A tyrosine near the amino terminus of EpsK, a protein from the Terrabacteria group, stands at one end of a largely hydrophobic helical face. That face is the target of a 75-residue minibinder. Every structure and every change in binding described here is a prediction, and none has been measured.

Target sequence: MKKLSKYFEFATTLLKQTIQERKFRYKTTVLKYMYQPYKSSDRLLVVFSACTRAGIPARYNYMRTLKDIPVNKLFILDDFGEDRRGGYYLGAYPEFEMEQATKALIDSFLKRPEIKKVCFGGSSKGGWAALNFGVQYAGRGVGAEIIAGAPQFWLGRYLTAPANEMTLRGIENGRDRDEVVQALDAHLRDNIRTNADTTGQKVFIHYSTEEHTYTDHIRDLLELLHKERYTVVEDVQSYREHGDVSLYFPKFFTSSVDAILVK

Starting binder: GYNFSERDLDLIVLLARYARDGATDAQTSEFVARAARSPALTRYLVDLGAPTREPNENAQRFRAIVRRLRRATGA

This is the structural model for those sequences.
Amino acid sequence: MKKLSKYFEFATTLLKQTIQERKFRYKTTVLKYMYQPYKSSDRLLVVFSACTRAGIPARYNYMRTLKDIPVNKLFILDDFGEDRRGGYYLGAYPEFEMEQATKALIDSFLKRPEIKKVCFGGSSKGGWAALNFGVQYAGRGVGAEIIAGAPQFWLGRYLTAPANEMTLRGIENGRDRDEVVQALDAHLRDNIRTNADTTGQKVFIHYSTEEHTYTDHIRDLLELLHKERYTVVEDVQSYREHGDVSLYFPKFFTSSVDAILVK
Amino acid sequence: GYNFSERDLDLIVLLARYARDGATDAQTSEFVARAARSPALTRYLVDLGAPTREPNENAQRFRAIVRRLRRATGA
Repeated sequence: MKKLSKYFEFATTLLKQTIQERKFRYKTTVLKYMYQPYKSSDRLLVVFSACTRAGIPARYNYMRTLKDIPVNKLFILDDFGEDRRGGYYLGAYPEFEMEQATKALIDSFLKRPEIKKVCFGGSSKGGWAALNFGVQYAGRGVGAEIIAGAPQFWLGRYLTAPANEMTLRGIENGRDRDEVVQALDAHLRDNIRTNADTTGQKVFIHYSTEEHTYTDHIRDLLELLHKERYTVVEDVQSYREHGDVSLYFPKFFTSSVDAILVK
Repeated sequence: GYNFSERDLDLIVLLARYARDGATDAQTSEFVARAARSPALTRYLVDLGAPTREPNENAQRFRAIVRRLRRATGA
């Protein structure tokens, strides 16, 4: 029966995550993550999660999609905030301690002698994170390719939408909202500019021209990436709803990981 | 194919809770007695519980229970 099969996936996933989930402590932040080693590979795929729906705490993404790809996989959870739905891997303004913790965790894996090359991937919030962290690893001789599905770019204005109120309040940490929104809008842009090193790093971007993320974010993101001379590989689709990224991005994600880390 | 009964899946969920929250000796003994009746479940748990380099607290609790299951079944 389909019900028993669904229960099987729930039960085995719950147990596996419970025994495999690890904690990384950094100052006051505790990051949760899953590490799935693949011993014959010297490649690391870092995976960031998308936002969940209201009322649903943060979850790991793409674990099933990536199950059979023969590389080491690091899944980083963003469960920041009162509703545990995340803080865009930044945490509270102005320190952004979760961002510091996330980078420290990634660094702890990249210093392992068995890891030679890294790729960063995710969709929506995870796509923003893949870009934000991935550009910071350019020029380190580890490849640091980025695979982003339908990412936001202007994060501050994006989070002012009513659906994002809890997330924005968690990040603003009682500080002036206009100040925080300005900082969040600038954050990815400034990291892209500061870390522009066009040798060796490719940015793989999946998006649809027919959903609002393109007009609101991705068009400007692409313009900046081209201006700063990043090498960009585009997967352009025509679905009409941002949520449809979950239907189309998995194929591009796996194909890109294969091309970058397996071939 | 899946070889797990619904009862097996209930035990998997229960074991996850014991690993996360802890279990009394009585709870562990009852779990082991129930799980030992399923060769498929026992094999799955033994394979999943193989030592790793850096087990967390949940993994340590899980492995302790599986160790008792191995003794009870000879697996």

The binder's first helix lies along the target's helix. Binder Asp10 hydrogen-bonds to target Tyr7, while binder Leu9, Ile12, Val13 and Ala16 cover a strip running from that tyrosine to target Leu15. Further along, binder Asn56 and Asn58 hydrogen-bond to the target around Thr18 and Glu21. All substitutions are in the binder, and each mutant is built from, and compared with, the best design so far.

Val13→Ala + Leu48→Arg is predicted to leave the interaction about as it was. Alanine only grazes the target patch of Tyr7, Phe10, Ala11 and Leu14 that valine covers, and arginine gives up leucine's packing on target Leu15 and Ile19. These hydrophobic contacts apparently tolerate some thinning. The starting design is retained.

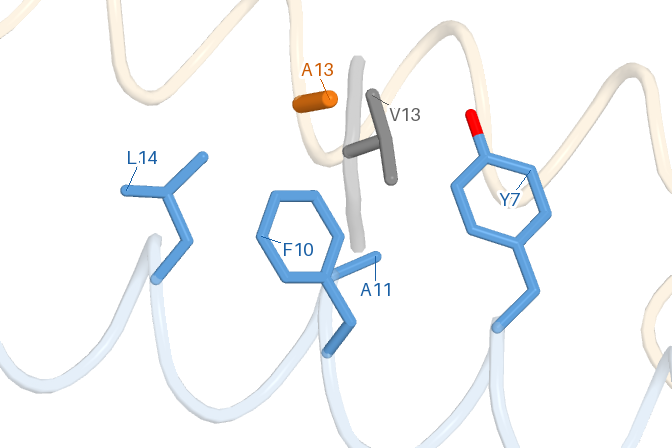
Val13→Ala beside target Tyr7, Phe10, Ala11 and Leu14, with the old side chain gray, the new one orange and target residues blue. The close-ups each come from a single predicted structure, whose polar contacts are dashed; some don't hold up in repeat predictions, and the text doesn't count them.

The mutant Leu9→Ile + Ile12→Leu is computed to be affinity-neutral and is not kept. Position 9 loses target Ala11, while position 12 trades target Thr12 and Leu15 for Phe8. Swapping these isomers seems merely to redistribute the packing.

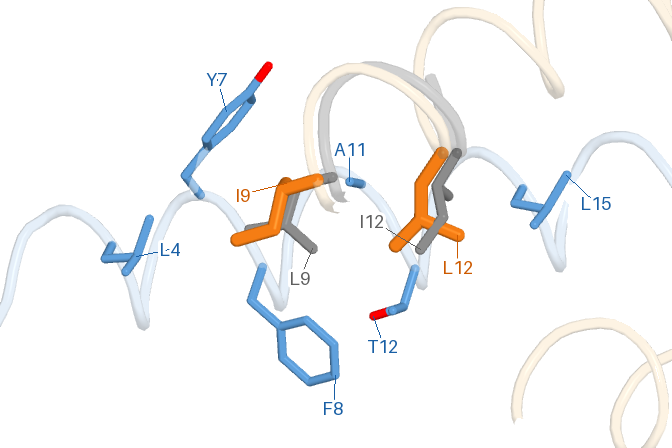
Leu9→Ile + Ile12→Leu against target Tyr7, Phe8, Ala11 and Leu15.

One would expect Asp21→Tyr + Asn56→His to bind far more tightly, and it becomes the best design so far. At the end of helix 1, where aspartate makes no lasting contact, tyrosine hydrogen-bonds to target Asp79 and lies against Arg84. Histidine, in the loop before helix 4, replaces a bond to the backbone of target Glu21 with packing on Gln20. Binder Arg20 and Glu57 also gain salt bridges, to target Glu21 and Lys23 respectively. The tyrosine's reach is an attractive explanation, though the pair shares the credit.

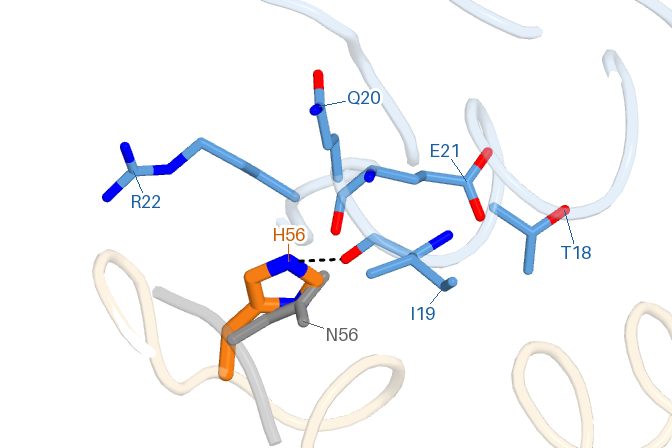
Asn56→His beside the target segment from Thr18 to Arg22.

For Leu45→Ile + Asn58→His, the modelled consequence is a large loss, and the pair is dropped. Position 45, in helix 3, gives up only a glancing contact with target Leu15. Histidine in helix 4 still rests on target Thr18, but lacks asparagine's hydrogen bonds to that residue's backbone and to Glu21. The binder shifts, and its Arg20 salt bridge and Tyr21 hydrogen bond break.

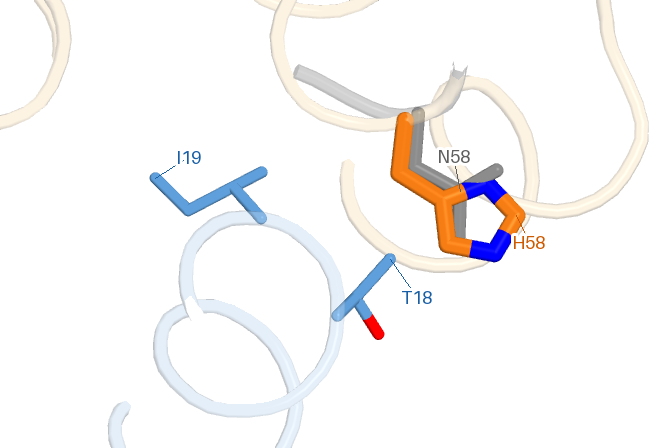
Asn58→His near target Thr18 and Ile19, with the old binder laid onto the new pose.

His56→Asn + Arg61→Gln leaves predicted binding essentially unchanged and is set aside. Asparagine exchanges packing on target Gln20 for a bond to the Ile19 backbone and contact with Arg22. Glutamine removes a positive charge near target Lys23, with no evident net benefit. Histidine thus appears unnecessary for the earlier gain.

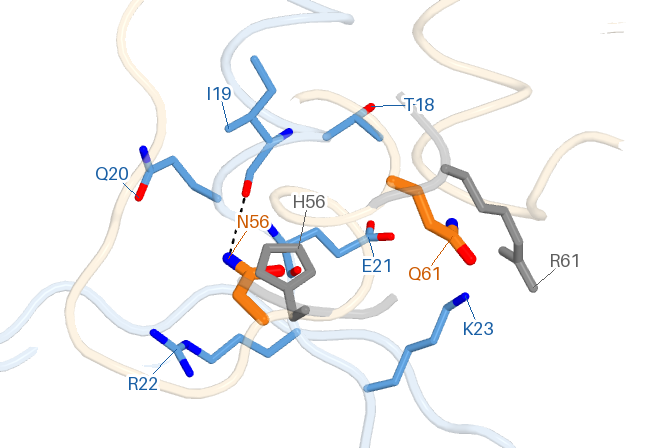
His56→Asn + Arg61→Gln near target Ile19, Gln20, Arg22 and Lys23.

Glu57→Trp + Asn58→Lys is classed by the prediction as strongly affinity-reducing and is discarded. Tryptophan finds nothing to replace glutamate's salt bridges with target Lys23 and Arg25, and lysine keeps only the packing on target Thr18. Binder Arg20 and Tyr21 again lose their polar partners. Both losing pairs so far remove Asn58, whose short amide may help seat the binder.

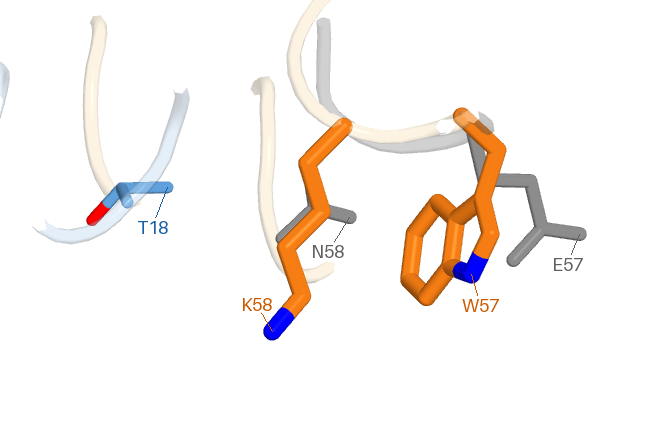
Glu57→Trp + Asn58→Lys near target Thr18, with the old binder laid onto the new pose.

Tyr21→Lys + Tyr44→Leu is expected to bind far more weakly and is not kept. One lost ring serves target Asp79 and Arg84, and the other, in helix 3, rests on target Thr12. The mutant has no reliably modelled placement, so its new contacts cannot be read.

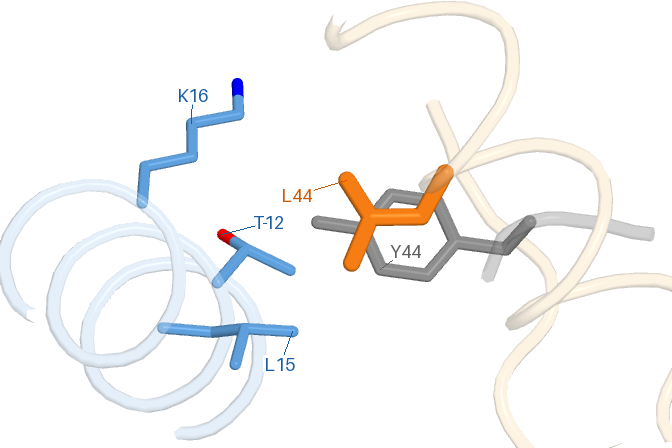
Tyr44→Leu near target Thr12, Leu15 and Lys16, with the mutant laid onto the earlier design's pose.

With Tyr21→Leu + Glu57→Asp, the computed result is a large loss, and the best design so far stands. The placement is again uncertain. Leucine has no hydroxyl to offer target Asp79, and aspartate has less reach toward target Lys23 and Arg25, but neither explanation can be checked.

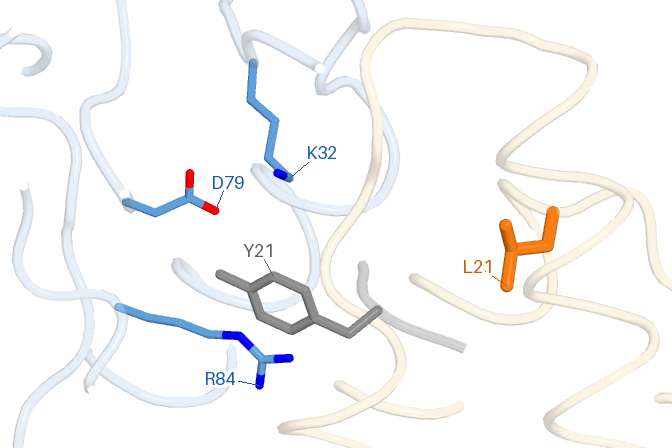
Tyr21→Leu near target Lys32, Asp79 and Arg84, with the mutant laid onto the earlier design's pose.

Thr28→Ile + His56→Asn greatly weakens the predicted interaction and is dropped. Asparagine again trades target Gln20 for the Ile19 backbone, a change tolerated earlier, and position 28 in helix 2 has no stable target contact in either form. The contacts do not explain this result.

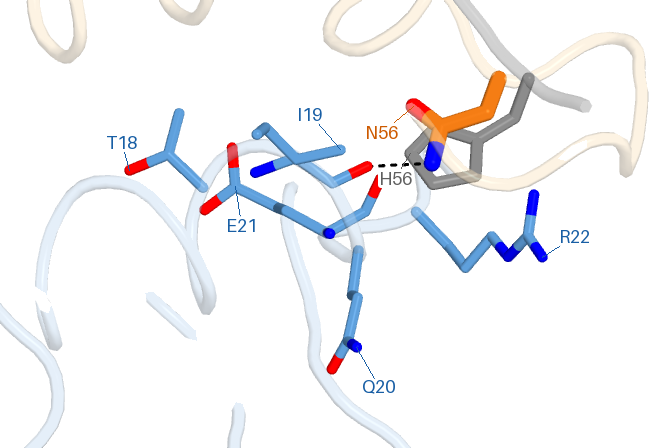
His56→Asn beside target Ile19, Gln20 and Arg22.

The mutant Arg17→Glu + His56→Thr is computed to be affinity-enhancing and becomes the best design so far. In helix 1, arginine only brushes target Pro57, whereas glutamate forms a salt bridge with target Arg84. Threonine combines a hydrogen bond to the target's Ile19 backbone with packing on Gln20, Glu21 and Arg22. Charge complementarity and a snugger loop may both contribute.

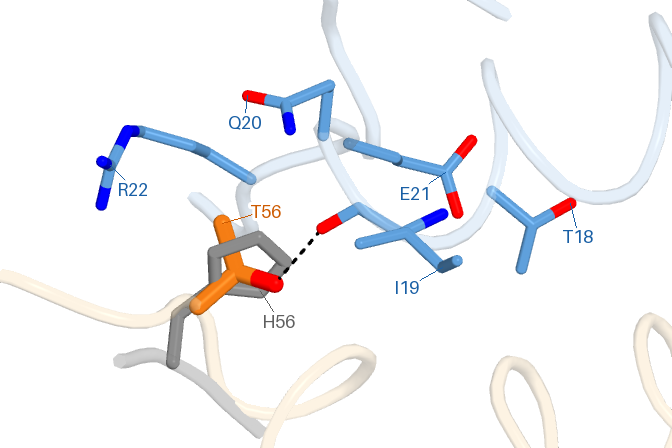
His56→Thr against target Ile19, Gln20, Glu21 and Arg22.

One would expect Arg20→His + Tyr44→His to bind far more weakly, and it is not carried forward. Binder Arg20 pairs with target Glu21, packs on Lys32 and makes a backbone hydrogen bond with Lys23. The shorter, mostly uncharged histidine merely skims these residues. Position 44 lets go of target Thr12, and binder Glu17 and Tyr21 lose their polar contacts, suggesting a wider loosening.

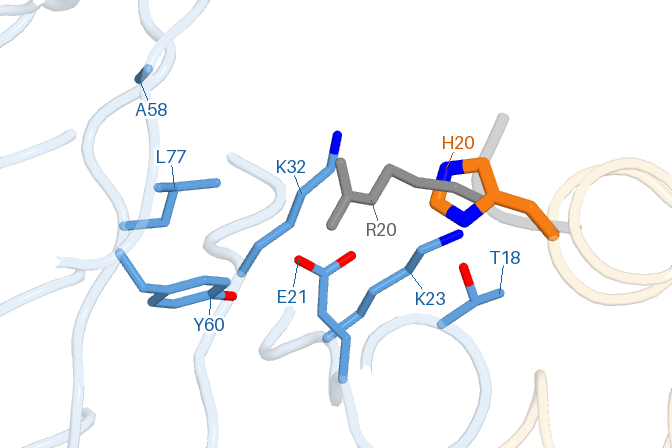
Arg20→His among target Thr18, Glu21, Lys23 and Lys32.

Tyr21→Asp + Arg67→Asp brings a clear loss in modelled binding and is discarded. Aspartate abandons target Asp79 and Arg84, and the salt bridge from binder Glu17 goes too. Position 67 makes no stable target contact before or after, so the tyrosine's removal is the likelier cause.

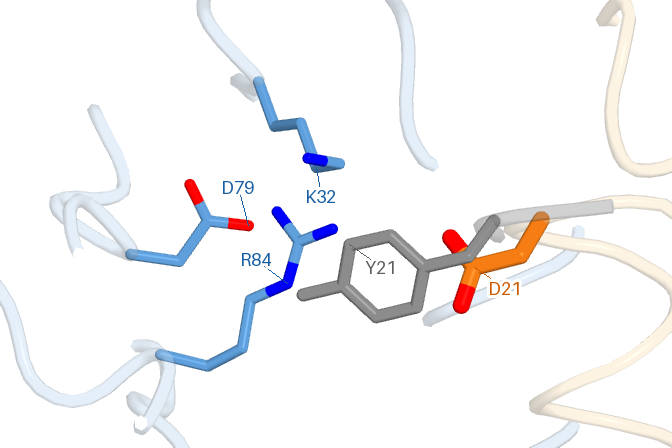
Tyr21→Asp near target Lys32, Asp79 and Arg84.

Tyr21→Gln + Leu48→Glu is predicted to weaken the interaction greatly and is not kept. Glutamine, although able to donate hydrogen bonds, holds neither of tyrosine's partners, and binder Glu17 again loses its salt bridge. Glutamate in helix 3 retains target Lys16 but leaves the hydrophobic Leu15 and Ile19. Since arginine was tolerated at position 48 in the starting design, suspicion falls more on position 21.

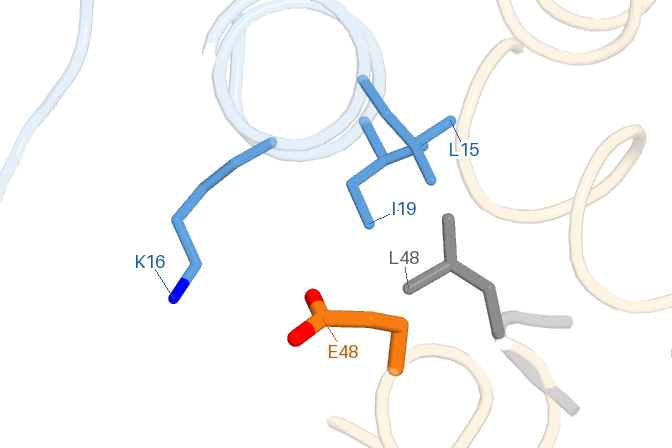
Leu48→Glu beside target Leu15, Lys16 and Ile19.

Phe4→Leu + Ala19→Leu is classed as affinity-enhancing in the model and becomes the best design so far. In the amino-terminal loop, leucine packs on target Phe8 as phenylalanine does. Position 19 goes from grazing target Thr18 to making a backbone hydrogen bond with target Lys23. Binder Asn58 loses its bond to target Glu21, but binder Ala59 gains a main-chain bond with target Ile19. The benefit may lie in a subtle reseating of the backbone.

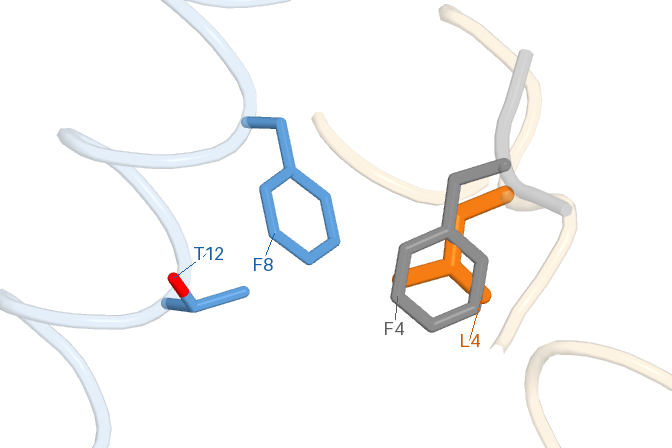
Phe4→Leu beside target Phe8 and Thr12.

Leu9→Met + Arg61→Tyr is expected to bind about as tightly and is set aside. Methionine keeps target Tyr7 and Phe8 but loses Ala11, much as isoleucine does. Tyrosine removes the like charge near target Lys23 without finding a partner. Small packing gains along helix 1 may offset losses around binder Thr56.

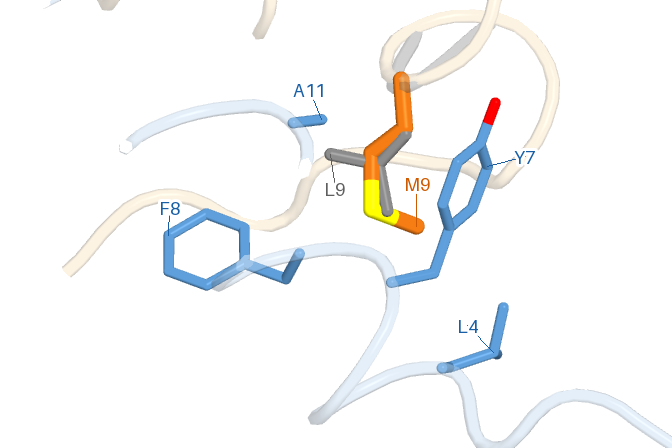
Leu9→Met against target Leu4, Tyr7, Phe8 and Ala11.

For Glu17→Asp + Arg61→Ala, the computed consequence is no real difference, and the pair is not adopted. The shorter acid still reaches target Arg84, suggesting that charge matters more than length here. Removing the arginine near target Lys23 once more yields no net gain.

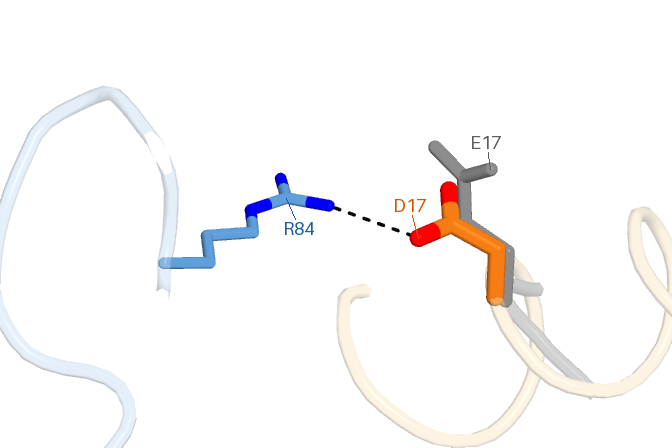
Glu17→Asp beside target Arg84.

Ile12→Leu + Glu57→Arg leaves the predicted interaction about the same and is not kept. Leucine holds target Ala11 and exchanges Leu15 for Thr12. Arginine forfeits the salt bridge with target Arg25, while binder Arg20 gains a bond to the backbone of target Ala58. That bridge looks dispensable, which weakens the case against position 57 in the earlier losses.

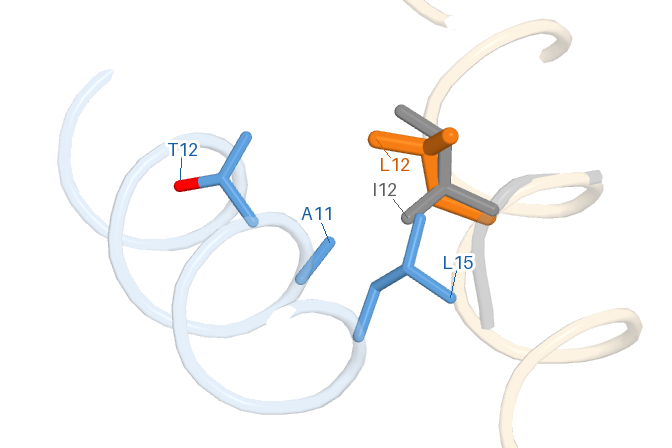
Ile12→Leu against target Ala11, Thr12 and Leu15.

The best design overall carries Phe4→Leu + Arg17→Glu + Ala19→Leu + Asp21→Tyr + Asn56→Thr. Its interface is confidently modelled, and it is predicted to bind far more tightly than the starting design.

Final binder: GYNLSERDLDLIVLLAEYLRYGATDAQTSEFVARAARSPALTRYLVDLGAPTREPTENAQRFRAIVRRLRRATGA

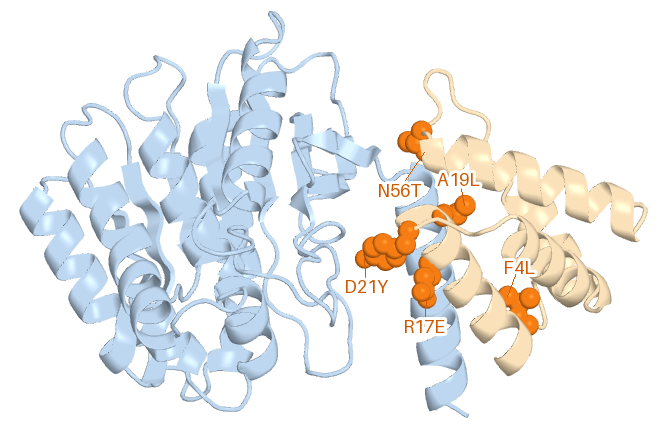
The final complex, with the target pale blue, the binder pale orange and the side chains that differ from the start as orange spheres.

The predictions favor a binder that covers the target's helix with hydrophobic side chains and adds polar anchors beyond it, though every inference rests on paired substitutions. Binder positions 9, 12 and 13 accept some variation among nonpolar residues, with Asp10 bonding to target Tyr7. The end of helix 1 appears more exacting, favoring an acid at 17 for target Arg84, arginine at 20 for target Glu21, and tyrosine at 21 for target Asp79 and Arg84. Leucines at 4 and 19 are favored as a pair. Threonine at 56 and asparagine at 58 suit the exposed backbone of target Thr18 and Ile19, while the charges at 57 and 61 seem to matter little. The changes to avoid are replacing Tyr21, Arg20, Asn58 or Tyr44, since every mutant that does so is predicted to bind more weakly, with the evidence most often repeated for Tyr21.